Mutations in a minibinder against a bacterial pyrroline-5-carboxylate reductase domain protein

The target was a bacterial protein annotated as containing a pyrroline-5-carboxylate reductase catalytic N-terminal domain, and the sequence used may be only one domain of it.

Target sequence: MIIAILGTGRMGKGLVKTFYQAYPQDVLFSSRDQQRAQDVLSELKLNCTAVDMDEALKADVIIPTFWFRDLIPWAIAHKEQLKGKIVIDITNPFNEDFSDFTTSYDTSSAEELQKVIPESVVVGAFKNTFWVVFDAPVLQGIKSDVFVTSQSEAARKTIIELLKLLPFRVLDAGLLKNNRTIERMTLLSSEMARKAGSHPRISYNLWGLEHEGLTS

Starting minibinder, 68 residues: SLSIRDLVMAYIEYLEDNGLLEDFEAAGEEEQFRRHKAFMNKNFPEEGLDDEELREYLEIFQRFLFFG

Predicted starting complex, target first:
């Protein structure tokens, strides 16, 4: 299974490093700026080559790390290349000053993405995982939680198995509508984190899930 | 006129391209404000931001940087 990570921001760097460590032969990395993408791989000391967007979109799983406001137009423009693909949505629908969301409580970034690419399978993941966590996702001996959502149960199972080799606890969080809550958990944790200081490594862990299948 | 997001991104890119981001994050709030104001006045003088607006931009910068 080939995974393409798109974008050279902090989330893109965290994801490409994390996926490369687990799947060193199955990761593609791309950006609008080919030289910037190659520079990022060199910075991270990853032994792979950046590819152009057309080559990246031949992958089975596409992880765009754009901001939500840029993701939607991009997805519309590429919907034919995304047909039949799993698209992992990591985005939150931040307003211009990053103080709140642009969406009402009756939708989410993941649901809006699924609407504009109806021939793709949208999977929500890493929605409330801050970029600083990727360097050290095990906090006090406990793996940070990743909540996986999709309208497709088969896609949830596939992505949970894919993410199983990453240093996270991966949870089946059901249908895309649950992103209305999961995304907004980011607003809560960011407020608490800002009170704790610049770039604290905080994450969610849902206590009380004792069954093996629920944690992976 | 450029958006708030575009102005914040321009400053982050400037700091990263010049290897100044870590030093900026370590500086105190008033020094951060002075550096941000100097950058905005030099590179975006047409935006006409006053001190209150520049302090709001610094807060937005911190949120943006936090979310990555």
């Amino acid at each position: 299974m080939i995974i393409a990570i798109l974008g050279t921001g902090r989330m893109g760097k965290g994801l490409v490093k994390t996926f490369y460590q687990a799947y060193p032969q199955d990761v593609l990395f791309s950006s609008r700026d080919q030289q910037r993408a190659q520079d990022v791989l060199s910075e991270l000391k990853l032994n792979c080559t950046a590819v152009d967007m057309d080559e990246a979109l031949k992958a089975d799983v596409i992880i765009p790390t754009f901001w939500f406001r840029d993701l939607i137009p991009w997805a519309i423009a590429h919907k034919e290349q995304l047909k039949g693909k799993i698209v992992i949505d990591i985005t939150n629908p931040f307003n211009e000053d990053f103080s709140d969301f642009t969406t009402s409580y009756d939708t989410s970034s993941a649901e809006e993405l699924q609407k504009v690419i109806p021939e793709s399978v949208v999977v929500g993941a890493f929605k409330n995982t801050f970029w600083v966590v990727f360097d050290a996702p095990v906090l006090q001996g406990i793996k940070s939680d990743v909540f996986v959502t999709s309208q497709s149960e088969a896609a949830r199972k596939t992505i949970i198995e894919l993410l199983k080799l990453l240093p996270f606890r991966v949870l089946d969080a059901g249908l895309l509508k649950n992103n209305r809550t999961i995304e907004r958990m980011t607003l809560l944790s960011s407020e608490m984190a800002r009170k704790a200081g610049s770039h604290p490594r905080i994450s969610y862990n849902l206590w009380g899930l004792e069954h093996e299948g629920l944690t992976s | 006129s450029l958006s708030i997001r575009d102005l914040v991104m321009a400053y982050i890119e400037y700091l990263e391209d010049n290897g100044l981001l870590e030093d900026f994050e370590a500086a105190g709030e008033e020094e951060q404000f002075r550096r941000h104001k100097a950058f905005m006045n030099k590179n975006f003088p047409e935006e006409g931001l006053d001190d209150e607006e520049l302090r709001e931009y610094l807060e937005i910068f911190q949120r943006f940087l936090f979310f990555g």

The target's site combined aromatic residues (Trp67, Phe94, Phe98, Phe130, Trp131), basic residues (Arg10, Lys13, Arg36, Arg69, Arg194) and two acidic loop residues, Glu96 and Asp97. All structures and binding outcomes here were computed rather than measured. Each variant was built on and compared with the template, meaning the best design so far.

The first variant changed binder arginine 5 to glutamate and phenylalanine 66 to tryptophan. Arg5, in helix 1, had rested against target Trp67 and Arg69. Phe66, in helix 4, had touched target Phe130, Ser190, Ala193, His199 and Pro200, with its backbone hydrogen-bonded to Trp131. This variant was predicted to engage the target less strongly than the template did. It could not be placed reliably on the target, so neither mutation could be singled out.

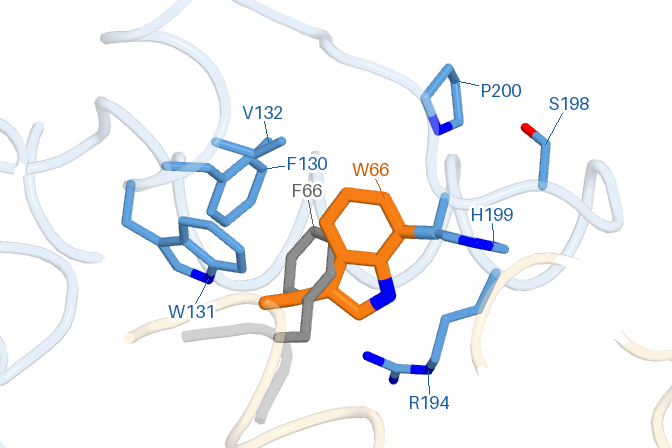
Phenylalanine 66 to tryptophan, with the old side chain in gray, the new one in orange and target residues including Phe130, Trp131 and His199 in blue. Dashes in these pictures mark polar contacts in a single prediction; a bond that most other predictions lack is treated as absent in the text.

Changing binder arginine 5 to methionine removed a positive charge from beside target Trp67 and Arg69. The mutation was predicted to leave binding about the same, and it was not kept. Met5 lay against target Phe98 instead. Any relief of repulsion from Arg69 may have been offset by the lost packing.

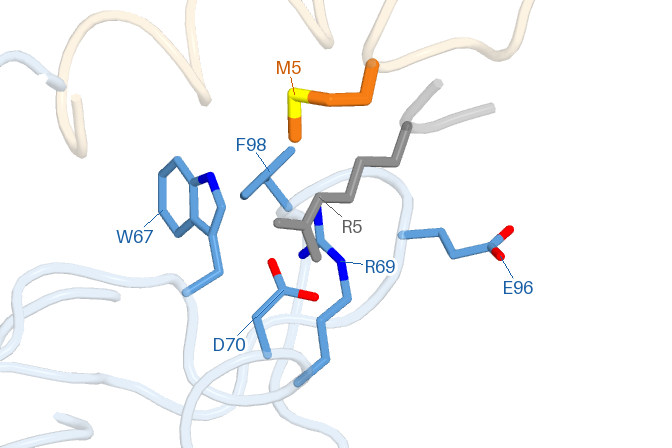
Arginine 5 to methionine, with target Trp67, Arg69 and Phe98.

Binder isoleucine 12 to tyrosine altered a helix 1 position that had no consistent contact with the target. It was predicted to be highly beneficial for binding, and this variant became the template. Tyr12 only grazed target Gly9 and Arg10, which hardly explained so large a gain. Elsewhere, binder Glu16 moved its salt bridge from target Arg10 to Lys13, binder Glu25 paired with Arg10, and binder Leu65 left target His199. The larger ring may have acted indirectly, favoring a better arrangement of charges.

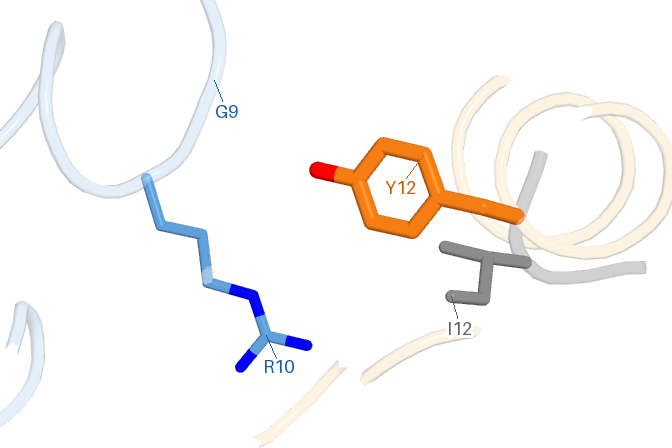
Isoleucine 12 to tyrosine, with target Gly9 and Arg10.

Binder glutamine 62 to arginine added a charge at a helix 4 position with no lasting target contact. The modelled sequence bound about as tightly as the template, which was retained. Arg62 found no partner on the target either, probably because it lay too far away.

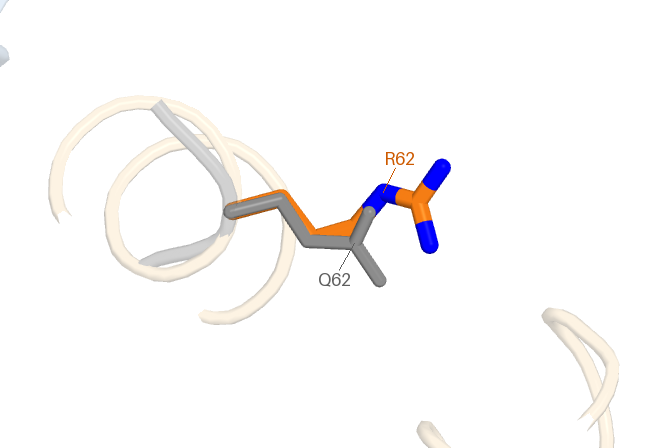
Glutamine 62 to arginine, with no target residue near enough to draw.

Another variant combined binder glutamate 25 to aspartate with phenylalanine 67 to leucine. Glu25, in helix 2, had paired with target Arg10, while Phe67, in helix 4, had nestled among target Trp67, Phe94, Phe98, Phe130, Thr186 and Ser190. The variant was predicted to engage the target about as strongly as the template, and was set aside. Asp25 hydrogen-bonded to target His199 instead, and Leu67 reached only Trp67, Phe94 and Phe98. New contacts from binder Ile60, Phe64 and Phe66 may have made up the difference.

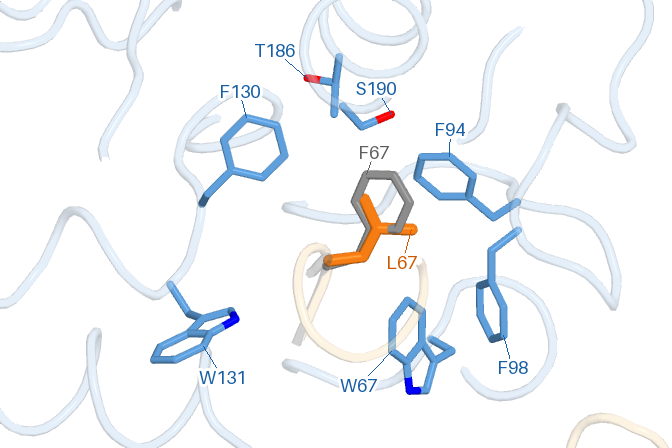
Phenylalanine 67 to leucine, with target Trp67, Phe94, Phe98 and Phe130.

Binder phenylalanine 67 to leucine, in that same aromatic pocket, was next paired with arginine 5 to threonine. In this template Arg5 had touched target Arg69 and Phe98. The pair was predicted to leave the design an essentially unchanged binder, and was not adopted. Thr5 kept both contacts and hydrogen-bonded to the backbone of target Glu96, while binder Asp6 formed a salt bridge with Arg69. Such gains may have balanced the shorter reach of Leu67.

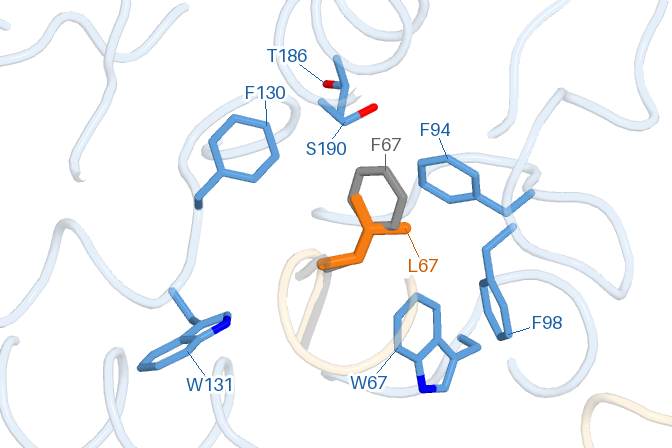
Phenylalanine 67 to leucine, with target Trp67, Phe98, Thr186 and Ser190.

Binder phenylalanine 66 to isoleucine replaced the ring that lay against target Phe130, Ser190, Ala193 and His199. The mutation was predicted to be severely detrimental to binding. Ile66 picked up target Arg194 but lost His199 and the backbone hydrogen bond to Trp131, and binder Glu25 lost its salt bridge. A side chain branched close to the backbone probably could not cover this surface as a flat ring did.

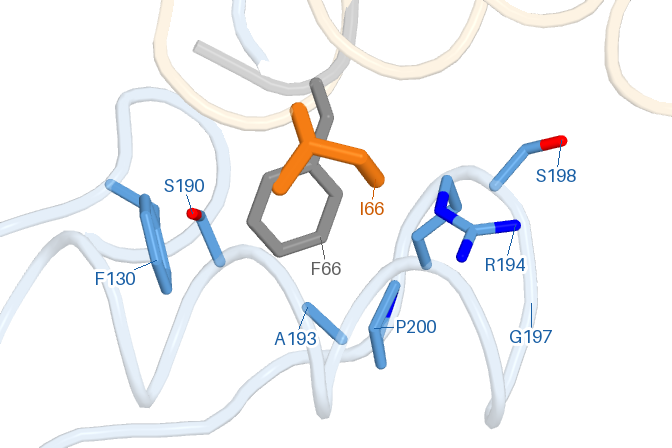
Phenylalanine 66 to isoleucine, with target Phe130, Ser190, Ala193 and Arg194.

Binder phenylalanine 66 to proline started from the same template and the same contacts. This sequence was predicted to bind far more loosely. No trustworthy pose emerged, but proline lacks both an aromatic ring and a backbone amide hydrogen, so it may have cost packing and distorted the end of helix 4.

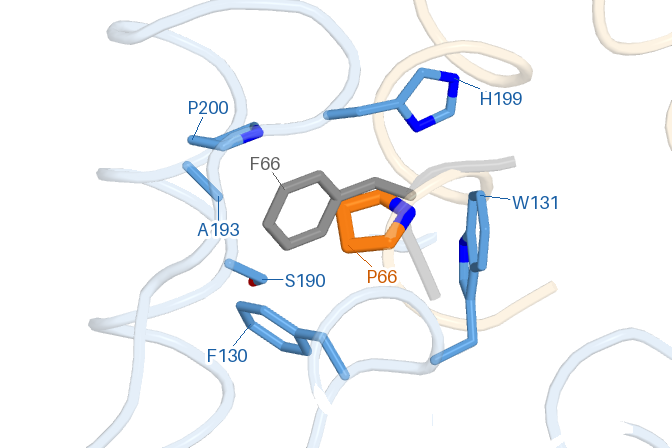
Phenylalanine 66 to proline, with target Phe130, Trp131 and His199.

Binder phenylalanine 66 to valine put a compact hydrophobic group where the ring had met target Phe130 and His199. In the model, this variant engaged the target much less strongly than the template did. Val66 touched only target Ser190 and Arg194. As with isoleucine, hydrophobicity alone seemed insufficient, and Phe66 stayed.

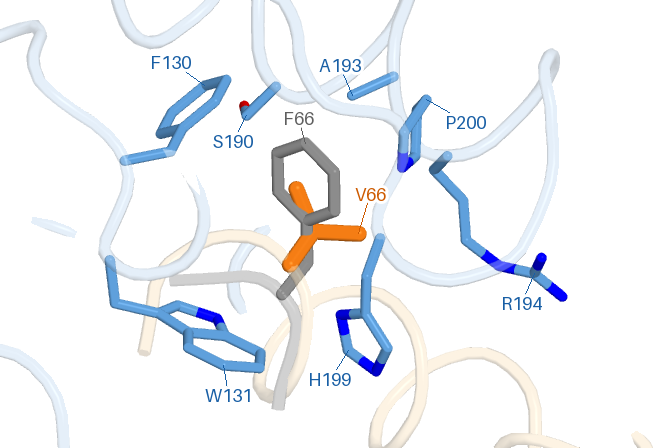
Phenylalanine 66 to valine, with target Phe130, Ser190 and Arg194.

Binder arginine 5 to glutamine came together with isoleucine 60 to histidine. Arg5 had touched target Arg69 and Phe98, and Ile60, in helix 4, had touched target Asp97. The combination was predicted to make a far poorer binder, and it gave no dependable pose to inspect. Since position 5 had accepted other uncharged residues, His60 was the likelier cause, though it was never tested alone.

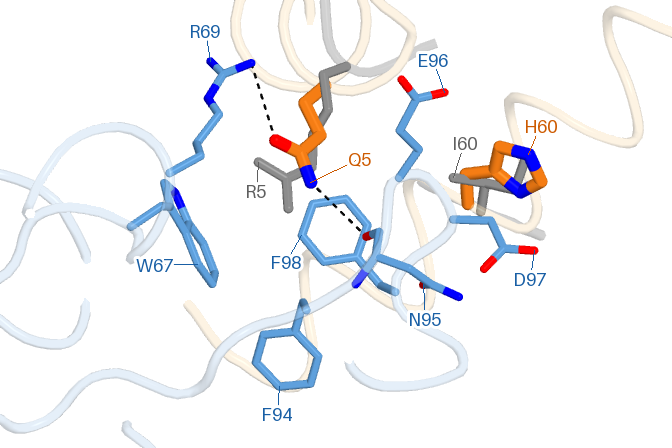
Arginine 5 to glutamine and isoleucine 60 to histidine, with target Arg69, Asp97 and Phe98.

Binder arginine 63 to histidine changed a helix 4 residue that had hydrogen-bonded to the backbone of target Asp97 and leaned on Phe98, Ser99 and the similarly charged Arg194. This was predicted to be detrimental to binding. His63 retained only the Arg194 contact, suggesting that arginine's reach to the target loop outweighed any charge repulsion.

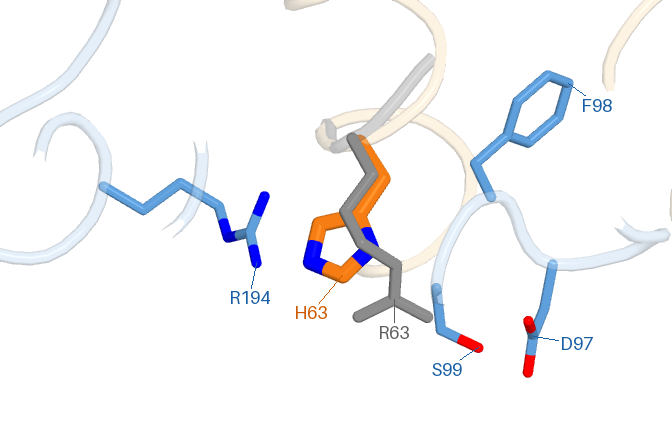
Arginine 63 to histidine, with target Asp97, Phe98, Ser99 and Arg194.

Binder glutamate 25 to glycine revisited the helix 2 partner of target Arg10. The resulting sequence was expected to bind more loosely. Gly25 merely brushed target Ser198. Unlike the earlier aspartate, it offered no hydrogen bond in exchange for the salt bridge, and its flexibility may also have loosened the helix.

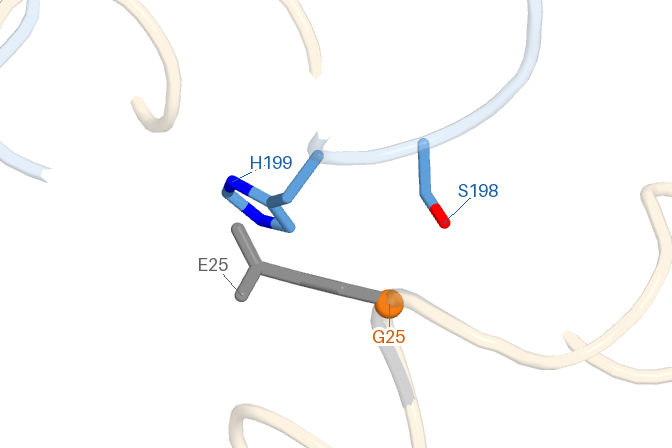
Glutamate 25 to glycine, with the old binder laid onto the new pose beside target Ser198 and His199.

Binder arginine 5 to methionine returned alongside phenylalanine 64 to methionine. Arg5 had contacted target Arg69 and Phe98, and Phe64, in helix 4, had contacted target Trp67 and Phe98. The variant was predicted to engage the target more strongly, and it became the template. Met5 lay against all three of those residues, and Met64 kept the ring's partners. Binder Asp6 paired with target Arg69, and binder Met9 reached target Trp67. The flexible methionines may have fitted better around the target's rings. Met5 alone had been neutral on an earlier template, so the gain could have come from Met64 or from the combination.

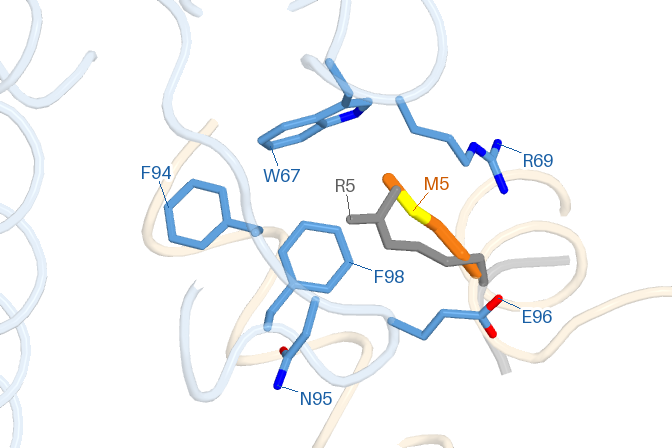
Arginine 5 to methionine, with target Trp67, Arg69, Glu96 and Phe98.

Binder leucine 65 to arginine altered a helix 4 residue that had rested on target Arg10 and hydrogen-bonded through its backbone to Arg10 and Trp131. It was predicted to leave the design a poorer binder. Arg65 kept those bonds and added others to the backbones of target Gly197 and Ser198. It also settled against target His199, while binder Phe66 lost its contacts with His199 and Trp131. The arginine may have displaced its neighbor, besides bringing positive charge near Arg10.

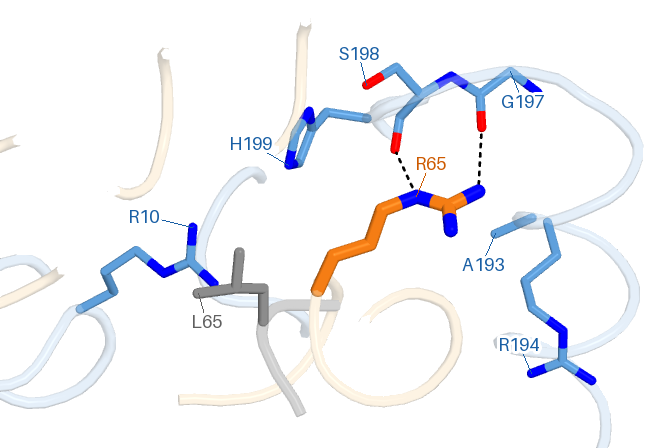
Leucine 65 to arginine, with target Arg10, Gly197, Ser198 and His199.

Binder isoleucine 60 to alanine shortened the side chain touching target Asp97. The mutation was predicted to benefit binding and was carried forward. Ala60 still touched Asp97, while binder Ile4 now met target Glu96 and Asp97, and binder Met5 met Glu96. Less bulk probably let helix 1 sit closer to this loop.

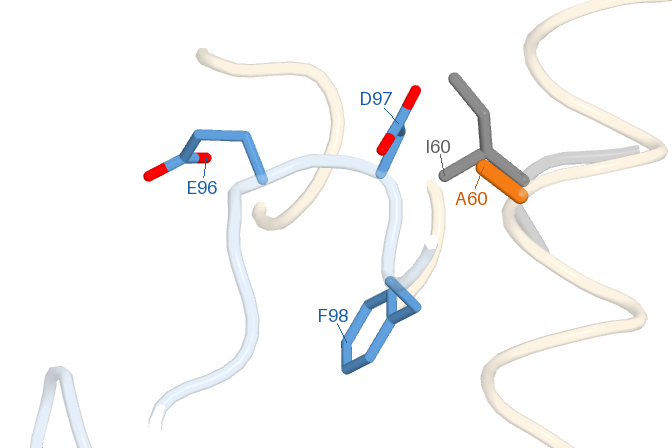
Isoleucine 60 to alanine, with target Glu96, Asp97 and Phe98.

That variant was the best overall, with a confidently modelled interface and far better predicted binding than the start. It carried arginine 5 to methionine, isoleucine 12 to tyrosine, isoleucine 60 to alanine and phenylalanine 64 to methionine.

Final sequence: SLSIMDLVMAYYEYLEDNGLLEDFEAAGEEEQFRRHKAFMNKNFPEEGLDDEELREYLEAFQRMLFFG

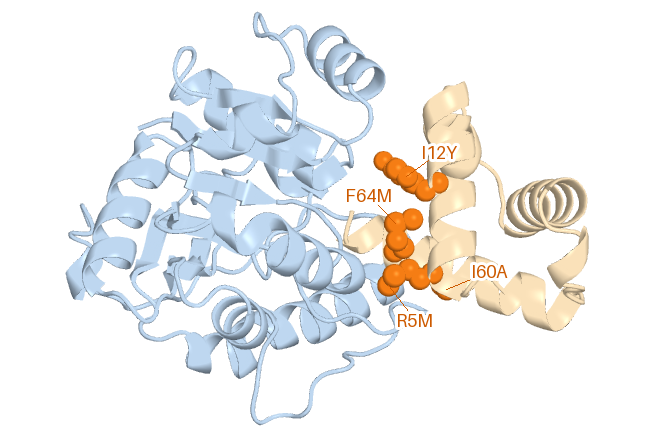
The final complex, with the target in pale blue, the binder in pale orange and the side chains that differ from the start as orange spheres.

The predictions favored a binder whose helix 4 covered the target's aromatic surface with well-fitted hydrophobic side chains. Position 66 preferred phenylalanine, with isoleucine, valine and proline all very costly, whereas position 67 tolerated leucine alongside other mutations. Methionines at 5 and 64 were favored as a pair around target Trp67 and Phe98. Beside target Asp97, the preference was for a small residue at 60 and a long arginine at 63.

Near the target's basic residues, the predictions favored binder Tyr12, despite its minimal contact, and the best design had acidic residues at 6, 16, 17 and 25 facing target Arg69, Lys13, Arg36 and Arg10, respectively. They disfavored glycine at 25, histidine at 63 and arginine at 65, as well as Glu5 combined with Trp66 and Gln5 combined with His60.